Q: The starting design is an antibody Fv against small ubiquitin-related modifier 3 from Arabidopsis thaliana.

Target: MSNPQDDKPIDQEQEAHVILKVKSQDGDEVLFKNKKSAPLKKLMYVYCDRRGLKLDAFAFIFNGARIGGLETPDELDMEDGDVIDACRAMSGGLRANQRQWSYMLFDHNGL

Starting design: VH: QVQLQESGPGLVKPSQTLSLTCSFSGFSINDELYENGWIRQPSGKGLEWLAYISSKGSTTYNPSLKSRLTISKDTSKNQVSLKITSVTAADTAVYFCARIRYGVIDYWGQGTLVTVSS VL: DIQMTQSTSSLSASVGDRVTITCRASQRIDDLLAWYQQKPGKAVKLLIYYADILESGVPSRFSGSGSGTDYTLTISSLQQEDFATYFCQQIDDSTSTFGQGTKLEIK

Predicted complex (target, then binder):
Amino acid sequence: MSNPQDDKPIDQEQEAHVILKVKSQDGDEVLFKNKKSAPLKKLMYVYCDRRGLKLDAFAFIFNGARIGGLETPDELDMEDGDVIDACRAMSGGLRANQRQWSYMLFDHNGL
Amino acid sequence: QVQLQESGPGLVKPSQTLSLTCSFSGFSINDELYENGWIRQPSGKGLEWLAYISSKGSTTYNPSLKSRLTISKDTSKNQVSLKITSVTAADTAVYFCARIRYGVIDYWGQGTLVTVSS
Amino acid sequence: DIQMTQSTSSLSASVGDRVTITCRASQRIDDLLAWYQQKPGKAVKLLIYYADILESGVPSRFSGSGSGTDYTLTISSLQQEDFATYFCQQIDDSTSTFGQGTKLEIK
């Protein structure tokens, strides 16, 4: 009675998730369940960690555009089954940040 | 069977340099997956990170202490060392070495107490 | 610096209880948070990383949750070996600050 949206057990729109596939060049595929409102940086970190690799080992590509990590599935209009390509990073053109945490550490020391 | 073992002086006089060494076994400090570093827990205070060193030798220091800290590694001995210059009683703490994976400390040493006292 | 606040410094519970420990960041850290267990005389142990991922070898009664600035460590059925001090750490920026800790005591 206190909130009309609370007549149901859970407000499912606030908890909405999307199932995303991360696919590497070597054919490795991993599914992630990501909150539509949450930045993708967690997915990126987990993908690298499970492979024993540093974050800068991959560039993450969605619809031909690089994901920086601060974007959310909602912002990118992602839907269930959407594919993120994990491409082994070249030093040049696909290099953005080693990872946001690692990048911030370098700036922290004021080089 | 990853193991981290701190070695330190126990007691250091004010104004001297505190030197700590961590011996690692079960992995190589040159493994690109890991960074290695030092955390301390001063008496009456919480945990405070001090310094990290990457597999390639890049160093990161806590900015509040940066002018007094030097982290280094000896790959032939699989060891990481920390020096803190011009110590005072405020540097009395338990010192931990650490292995870092993606910013997360996945292994800590047991810690070694260092007391700064005349 | 990102400040990490554990509002409860000490908590008492009985074996079998469900226990929650909270941690709040002064700004949004977007799941870049770890939980650690510290027992006297023992090495500190990683429990949970990236807010909700269980470290290998950690019992499944431990879980993490939360988002944005507010995070929780849960022990679903407290065991005798679980009394310890629990710390959160933000890993979003290079200051990597720790919470002040929550000591869990068994009644």
């Amino acid at each position: 009675m206190s909130n009309p949206q609370d007549d149901k057990p859970i407000d499912q729109e606030q908890e909405a998730h999307v199932i995303l596939k991360v696919k590497s060049q070597d054919g490795d595929e991993v599914l992630f369940k990501n909150k539509k409102s949450a930045p993708l940086k967690k997915l990126m970190y987990v993908y690298c960690d499970r492979r024993g690799l540093k974050l800068d080992a991959f560039a993450f590509i969605f619809n031909g555009a690089r994901i920086g990590g601060l974007e959310t599935p909602d912002e990118l209009d992602m839907e269930d089954g959407d594919v993120i390509d994990a491409c082994r990073a070249m030093s040049g053109g696909l290099r953005a940040n080693q990872r946001q945490w690692s990048y911030m550490l370098f700036d922290h020391n004021g080089l | 069977q990853v193991q981290l073992q701190e070695s330190g002086p126990g007691l250091v006089k004010p104004s001297q340099t505190l030197s700590l060494t961590c011996s690692f076994s079960g992995f190589s400090i040159n493994d690109e997956l890991y960074e290695n570093g030092w955390i301390r827990q001063p008496s009456g205070k919480g945990l405070e990170w001090l310094a990290y060193i990457s597999s390639k030798g890049s160093t990161t220091y806590n900015p509040s202490l940066k002018s007094r800290l030097t982290i280094s590694k000896d790959t032939s001995k699989n060891q990481v060392s920390l020096k803190i210059t011009s110590v005072t009683a405020a540097d009395t703490a338990v010192y931990f070495c650490a292995r870092i994976r993606y910013g997360v400390i996945d292994y800590w040493g047991q810690g070694t107490l260092v007391t700064v006292s005349s | 610096d990102i400040q990490m606040t554990q509002s409860t410094s000490s908590l008492s519970a009985s074996v079998g209880d469900r226990v929650t420990i909270t941690c709040r960041a002064s700004q949004r850290i977007d799941d870049l948070l770890a939980w650690y267990q510290q027992k006297p005389g023992k090495a500190v142990k990683l429990l949970i990383y990236y807010a909700d991922i269980l470290e290998s070898g950690v019992p499944s009664r431990f879980s993490g949750s939360g988002s944005g600035t507010d995070y929780t460590l849960t022990i679903s059925s407290l065991q005798q070996e679980d009394f310890a001090t629990y710390f959160c750490q933000q890993i979003d920026d290079s200051t990597s600050t720790f919470g002040q800790g929550t000591k869990l005591e068994i009644k």

How does it sit on the target?

A: It has no reliably predicted position. The structures here are modeled, so every binding effect is a prediction rather than a measurement. Numbering is sequential along each chain, and each mutant is compared with the parent, the best design so far.

Q: Should heavy-chain Glu35 to Asp bind worse than the starting design?

A: No, it should bind better, and it becomes the parent. Asp35 makes no steady target contact, so contacts don't explain the benefit of this shorter acid.

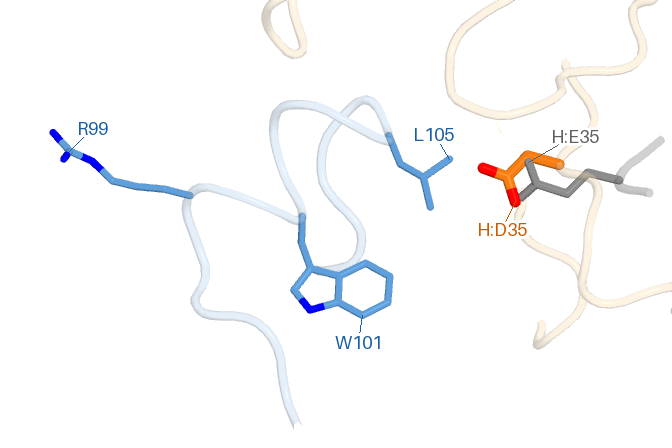
Heavy-chain Glu35 to Asp, with the old side chain gray, the new one orange, and target Arg99, Trp101 and Leu105 blue. The close-ups each come from a single predicted structure, whose polar contacts are dashed; the text counts only contacts that most of the models share.

Q: Are heavy-chain Glu32 to Asp and Thr60 to Ser predicted to improve binding?

A: Glu32 rests against target Lys54, and Thr60 against target Phe106. No, the prediction is roughly neutral. In a shifted pose, Asp32 adds a salt bridge to Lys54 and Ser60 hydrogen-bonds to Phe106's backbone, without net benefit. The parent stays.

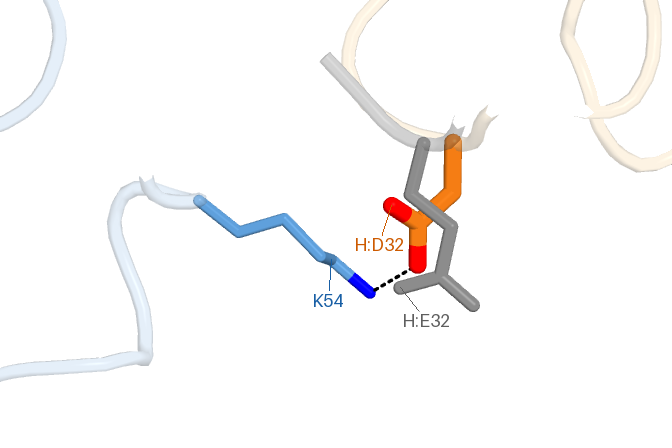
Heavy-chain Glu32 to Asp, with target Lys54.

Q: Tell me if heavy-chain Tyr102 to Phe with light-chain Asp52 to Gly compromises predicted binding.

A: Tyr102 touches target Asp49 and Leu55 and hydrogen-bonds to the backbone of Leu53 and Leu55; Asp52 forms a salt bridge with target Lys42. Yes, predicted binding is badly compromised. No dependable pose remains. Losing the hydroxyl, the charge pair or both could be responsible.

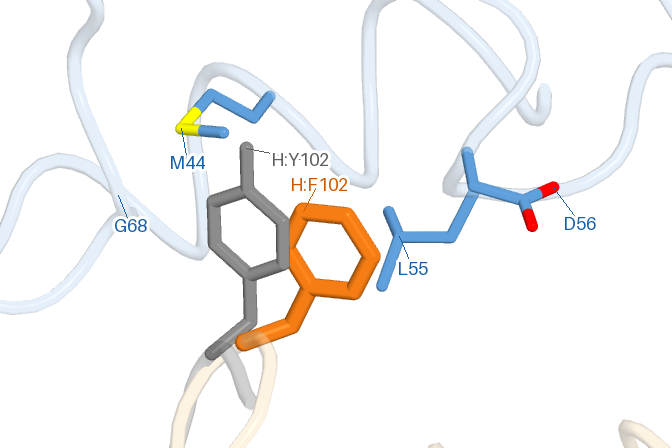
Heavy-chain Tyr102 to Phe, the parent overlaid on the new pose, with target Met44, Leu55, Asp56 and Gly68.

Q: Is heavy-chain Tyr102 to Phe with light-chain Asp30 to Arg a better predicted binder than the parent?

A: Asp30 lies against target Pro39, and Tyr102 holds the backbone as before. No, it's predicted to be poorer. Its placement is uncertain. Arginine may be unwelcome near the target's lysines, but neither substitution is isolated.

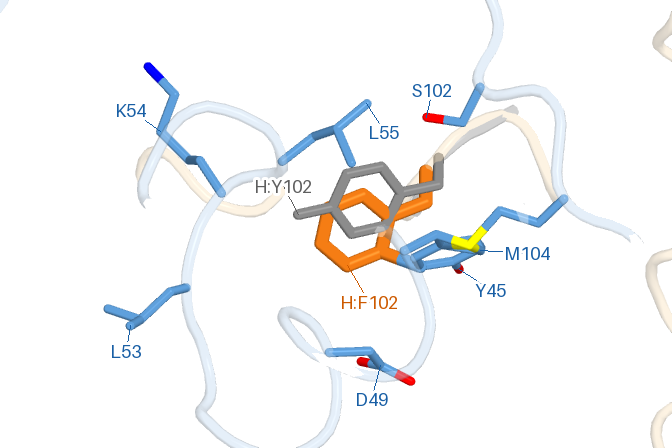
Heavy-chain Tyr102 to Phe, the parent overlaid on the new pose, with target Asp49, Leu53, Lys54 and Leu55.

Q: Would swapping the parent for the light-chain Tyr50 to Trp mutant improve our hit?

A: Tyr50 sits against target Lys42, Tyr45 and Val46, its backbone hydrogen-bonding to Lys42. No, it's a predicted setback. The pose becomes unreliable, perhaps because the larger ring fits this helix poorly.

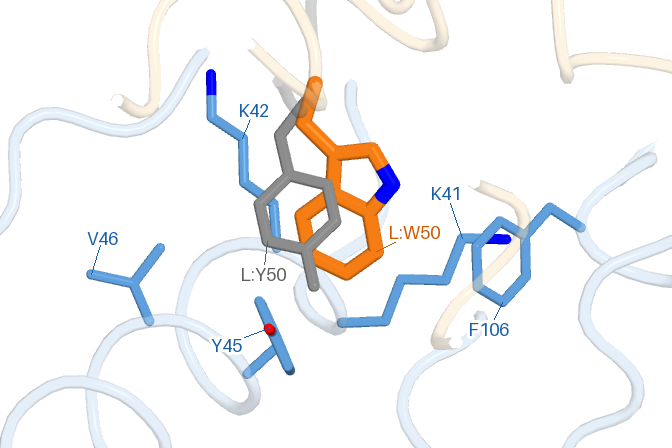
Light-chain Tyr50 to Trp, with target Lys41, Lys42, Tyr45 and Val46.

Q: Should heavy-chain Gly103 to Phe with light-chain Tyr49 to Trp make the antibody stick better?

A: Gly103 grazes target Phe106, and Tyr49, in the framework, brushes target Asp49 and Arg50. No, predicted binding is probably worse. No clear pose emerges; the added bulk may be hard to accommodate.

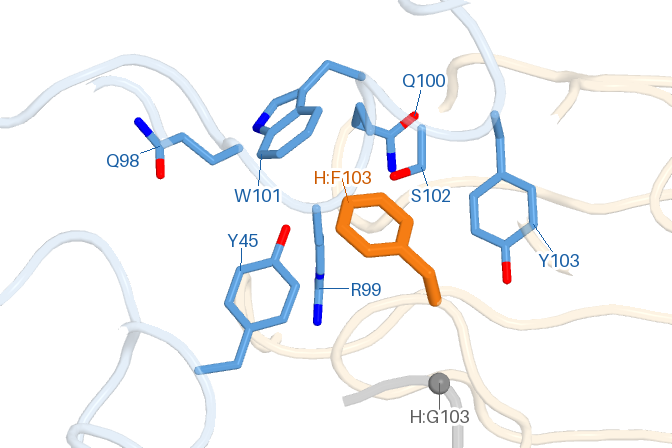
Heavy-chain Gly103 to Phe, with target Tyr45 and Gln98 through Tyr103.

Q: Should light-chain Ile91 to Leu bind worse than the parent?

A: Ile91 only just reaches target Tyr103. No, it should bind about the same. The pose differs, with Leu91's backbone hydrogen-bonding to target His108. These similar hydrophobic side chains seem interchangeable here, and Ile91 stays.

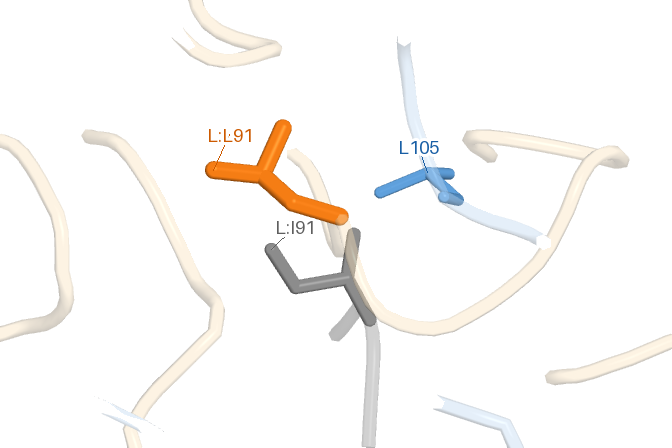
Light-chain Ile91 to Leu, with target Leu105.

Q: Do heavy-chain Glu32 to Trp and Asp35 to Phe improve predicted binding?

A: Glu32 leans on target Lys54, while Asp35 has no consistent partner. No, they make predicted binding much worse. The antibody has no settled position. Replacing two acids with bulky aromatics plausibly suits the area around that lysine poorly.

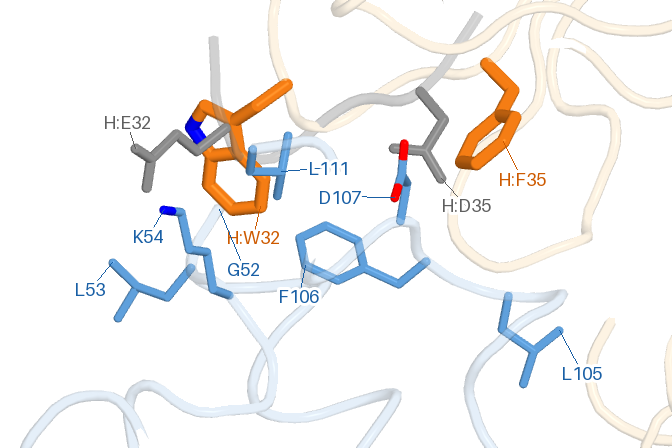
Heavy-chain Glu32 to Trp and Asp35 to Phe, with target Gly52, Leu53, Lys54 and Phe106.

Q: Tell me if heavy-chain Asp35 to Trp with light-chain Ile53 to Arg is expected to compromise binding.

A: Asp35 lacks a steady contact, and Ile53 rests on target Lys42 and Val46. Yes, binding is expected to suffer severely. The pose is unresolved. Bulk at heavy-chain 35 or a positive charge beside Lys42 could each contribute.

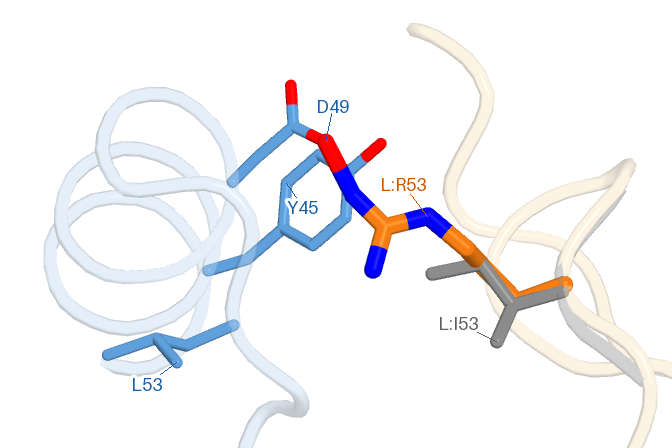
Light-chain Ile53 to Arg, the parent overlaid on the new pose, with target Tyr45, Asp49 and Leu53.

Q: Is the mutant with light-chain Asp31 to Trp and Ser96 to Ile a better predicted binder?

A: Asp31 forms salt bridges with target Lys35 and Lys42, and Ser96 touches target Phe106. No, it's computed to be far poorer. It finds no trustworthy pose, possibly because one or both larger side chains crowd the interface.

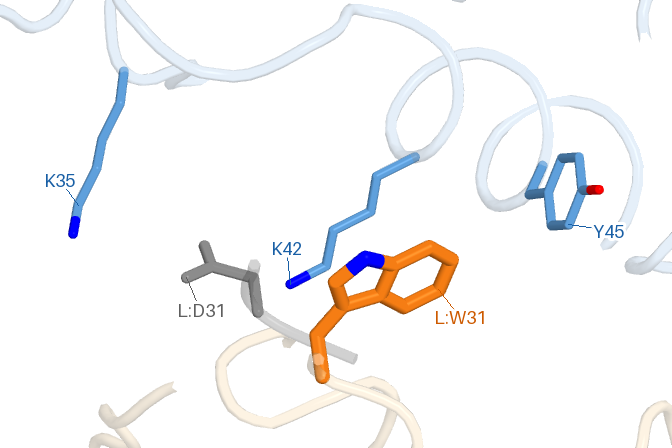
Light-chain Asp31 to Trp, with target Lys35, Lys42 and Tyr45.

Q: Would switching to heavy-chain Tyr102 to Ile with light-chain Arg28 to Leu improve our hit?

A: Tyr102 bonds to the target backbone at Leu53 and Leu55, and Arg28 skims target Ser37. No, it's predicted to be a lateral change, so the parent stays. Ile102 meets target Cys48 and Asp49, and Leu28 meets target Pro4. As the pose shifts, heavy-chain Asp35 gains a salt bridge with target Lys54, perhaps offsetting the lost hydrogen bonds.

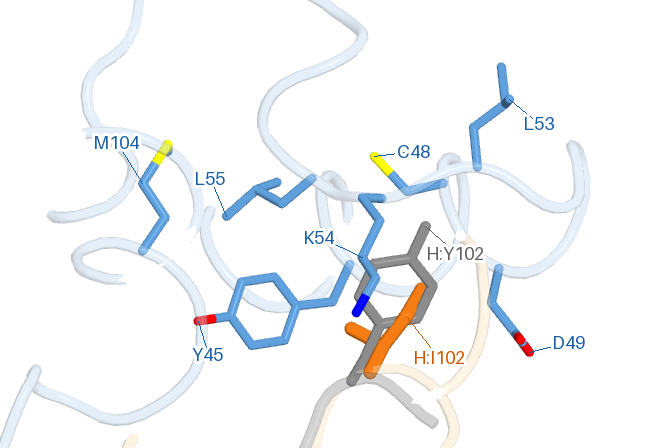
Heavy-chain Tyr102 to Ile, with target Cys48, Asp49, Leu53 and Leu55.

Q: Should heavy-chain Tyr52 to Trp with light-chain Ser94 to Leu make it stick better?

A: Both parent residues contact target Phe106. No, predicted binding stays roughly level, and neither substitution is kept. In a shifted pose both new residues touch target Trp101, and Leu94 also reaches Met104. Packing on target Asp49 and Lys35 is lost elsewhere, which may cancel any gain.

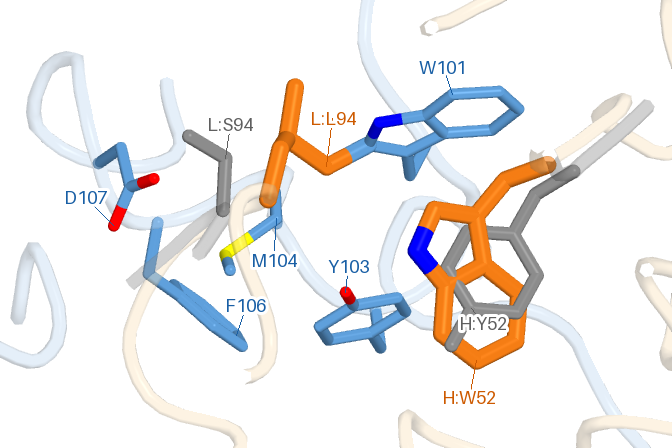
Light-chain Ser94 to Leu and heavy-chain Tyr52 to Trp, with target Trp101, Met104 and Phe106.

Q: Should heavy-chain Tyr102 to Asn with light-chain Ser96 to Pro bind worse than the parent?

A: Tyr102 lies against target Asp49 and Leu55 while bonding to the nearby backbone; Ser96 touches target Phe106. No, it should bind far better, and it becomes the parent. Asn102 keeps the hydrogen bonds to target Leu53 and Leu55 and nestles against Lys54 and Leu55, while Pro96 has no steady contact. The pose shifts, and heavy-chain Asp35 forms a salt bridge with Lys54. The compact amide may allow a closer fit, and proline may stiffen its loop, but their contributions can't be separated.

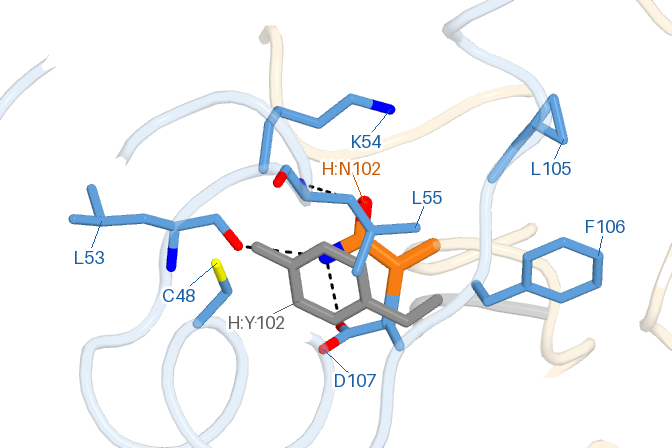
Heavy-chain Tyr102 to Asn, with target Cys48, Leu53, Lys54 and Leu55.

Q: Does light-chain Tyr50 to Asn improve predicted binding?

A: Tyr50 now rests on target Tyr45, its backbone still bonded to Lys42. No, it makes predicted binding worse. Asn50 retains both contacts, but the pose moves and light-chain Tyr49 loses a hydrogen bond to target Asp49. Since tryptophan also fares worse, tyrosine's size seems to suit this spot.

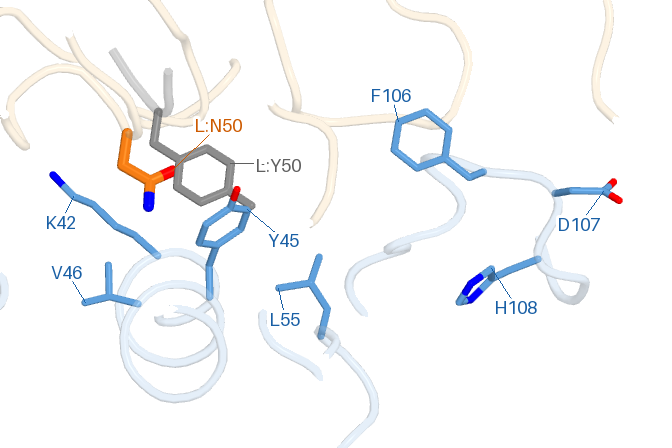
Light-chain Tyr50 to Asn, with target Lys42, Tyr45 and Val46.

Q: Tell me if light-chain Ile53 to Thr compromises modeled binding.

A: Ile53 sits against target Val46. Yes, modeled binding is compromised. Thr53 only grazes target Val46 and Arg50, and the shifted pose loses the salt bridge between heavy-chain Asp35 and target Lys54. A smaller, more polar side chain probably covers valine less well.

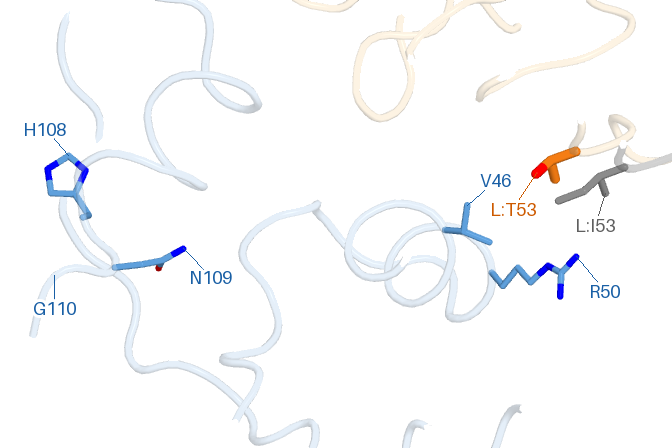
Light-chain Ile53 to Thr, with target Val46 and Arg50.

Q: Should light-chain Asp30 to Asn and Asp31 to Gly make it stick better?

A: Asp30 touches target Pro39, and Asp31 lies against target Lys42 in a salt bridge. Yes, predicted binding improves, and both are kept. Asn30 reaches target Pro39 and Lys41, Gly31 merely brushes Lys42, and light-chain Tyr50 gains contact with target Asp49. The adjusted fit may outweigh the lost salt bridge, though neither substitution can be credited alone.

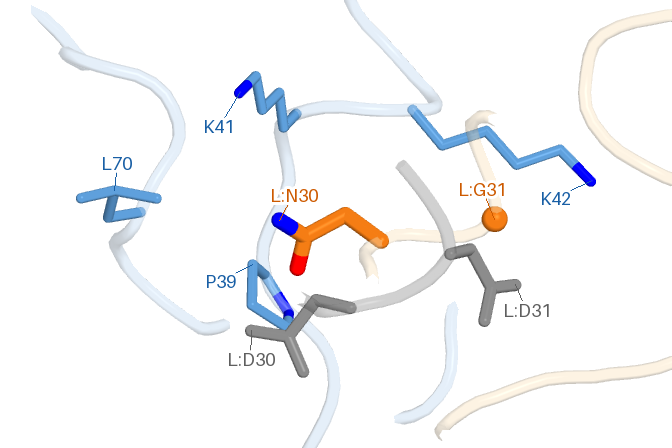
Light-chain Asp30 to Asn and Asp31 to Gly, with target Pro39, Lys41, Lys42 and Leu70.

Q: Which design is best overall?

A: That mutant, which has a confident modeled interface and is predicted to bind far better than the start. It carries heavy-chain Glu35 to Asp and Tyr102 to Asn, plus light-chain Asp30 to Asn, Asp31 to Gly and Ser96 to Pro.

Final design: VH: QVQLQESGPGLVKPSQTLSLTCSFSGFSINDELYDNGWIRQPSGKGLEWLAYISSKGSTTYNPSLKSRLTISKDTSKNQVSLKITSVTAADTAVYFCARIRNGVIDYWGQGTLVTVSS VL: DIQMTQSTSSLSASVGDRVTITCRASQRINGLLAWYQQKPGKAVKLLIYYADILESGVPSRFSGSGSGTDYTLTISSLQQEDFATYFCQQIDDSTPTFGQGTKLEIK

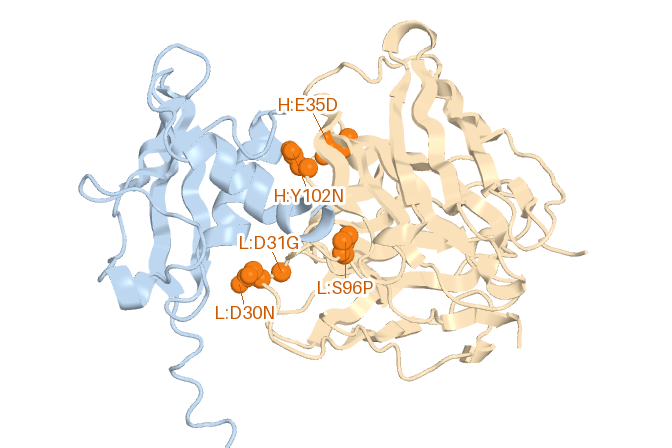
The final complex, target pale blue and antibody pale orange, with side chains that differ from the start as orange spheres.

Q: What does this target want from a binder?

A: The predictions favor well-placed acids facing its lysines: heavy-chain Asp35 with target Lys54, light-chain Asp52 with target Lys42, and light-chain Asp92 with target Lys41.

Along the target helix, they favor aromatic and hydrophobic light-chain residues: Tyr50 over target Tyr45, Val46 and Asp49, Ile53 on target Val46, Leu32 on target Lys41 and Tyr45, and Tyr49 hydrogen-bonding to target Asp49. At the target loop from Gly52 to Leu55, they favor heavy-chain Leu33 for packing and a compact hydrogen-bonding residue, heavy-chain Asn102, introduced together with light-chain Pro96. Small, neutral light-chain Asn30 and Gly31 are favored as a pair.

They disfavor tryptophan or asparagine at light-chain 50 and threonine at light-chain 53. Bulky aromatics at heavy-chain 35 or light-chain 31, arginine at light-chain 53 and removal of light-chain Asp52 also look unfavorable, though that evidence comes only from paired substitutions.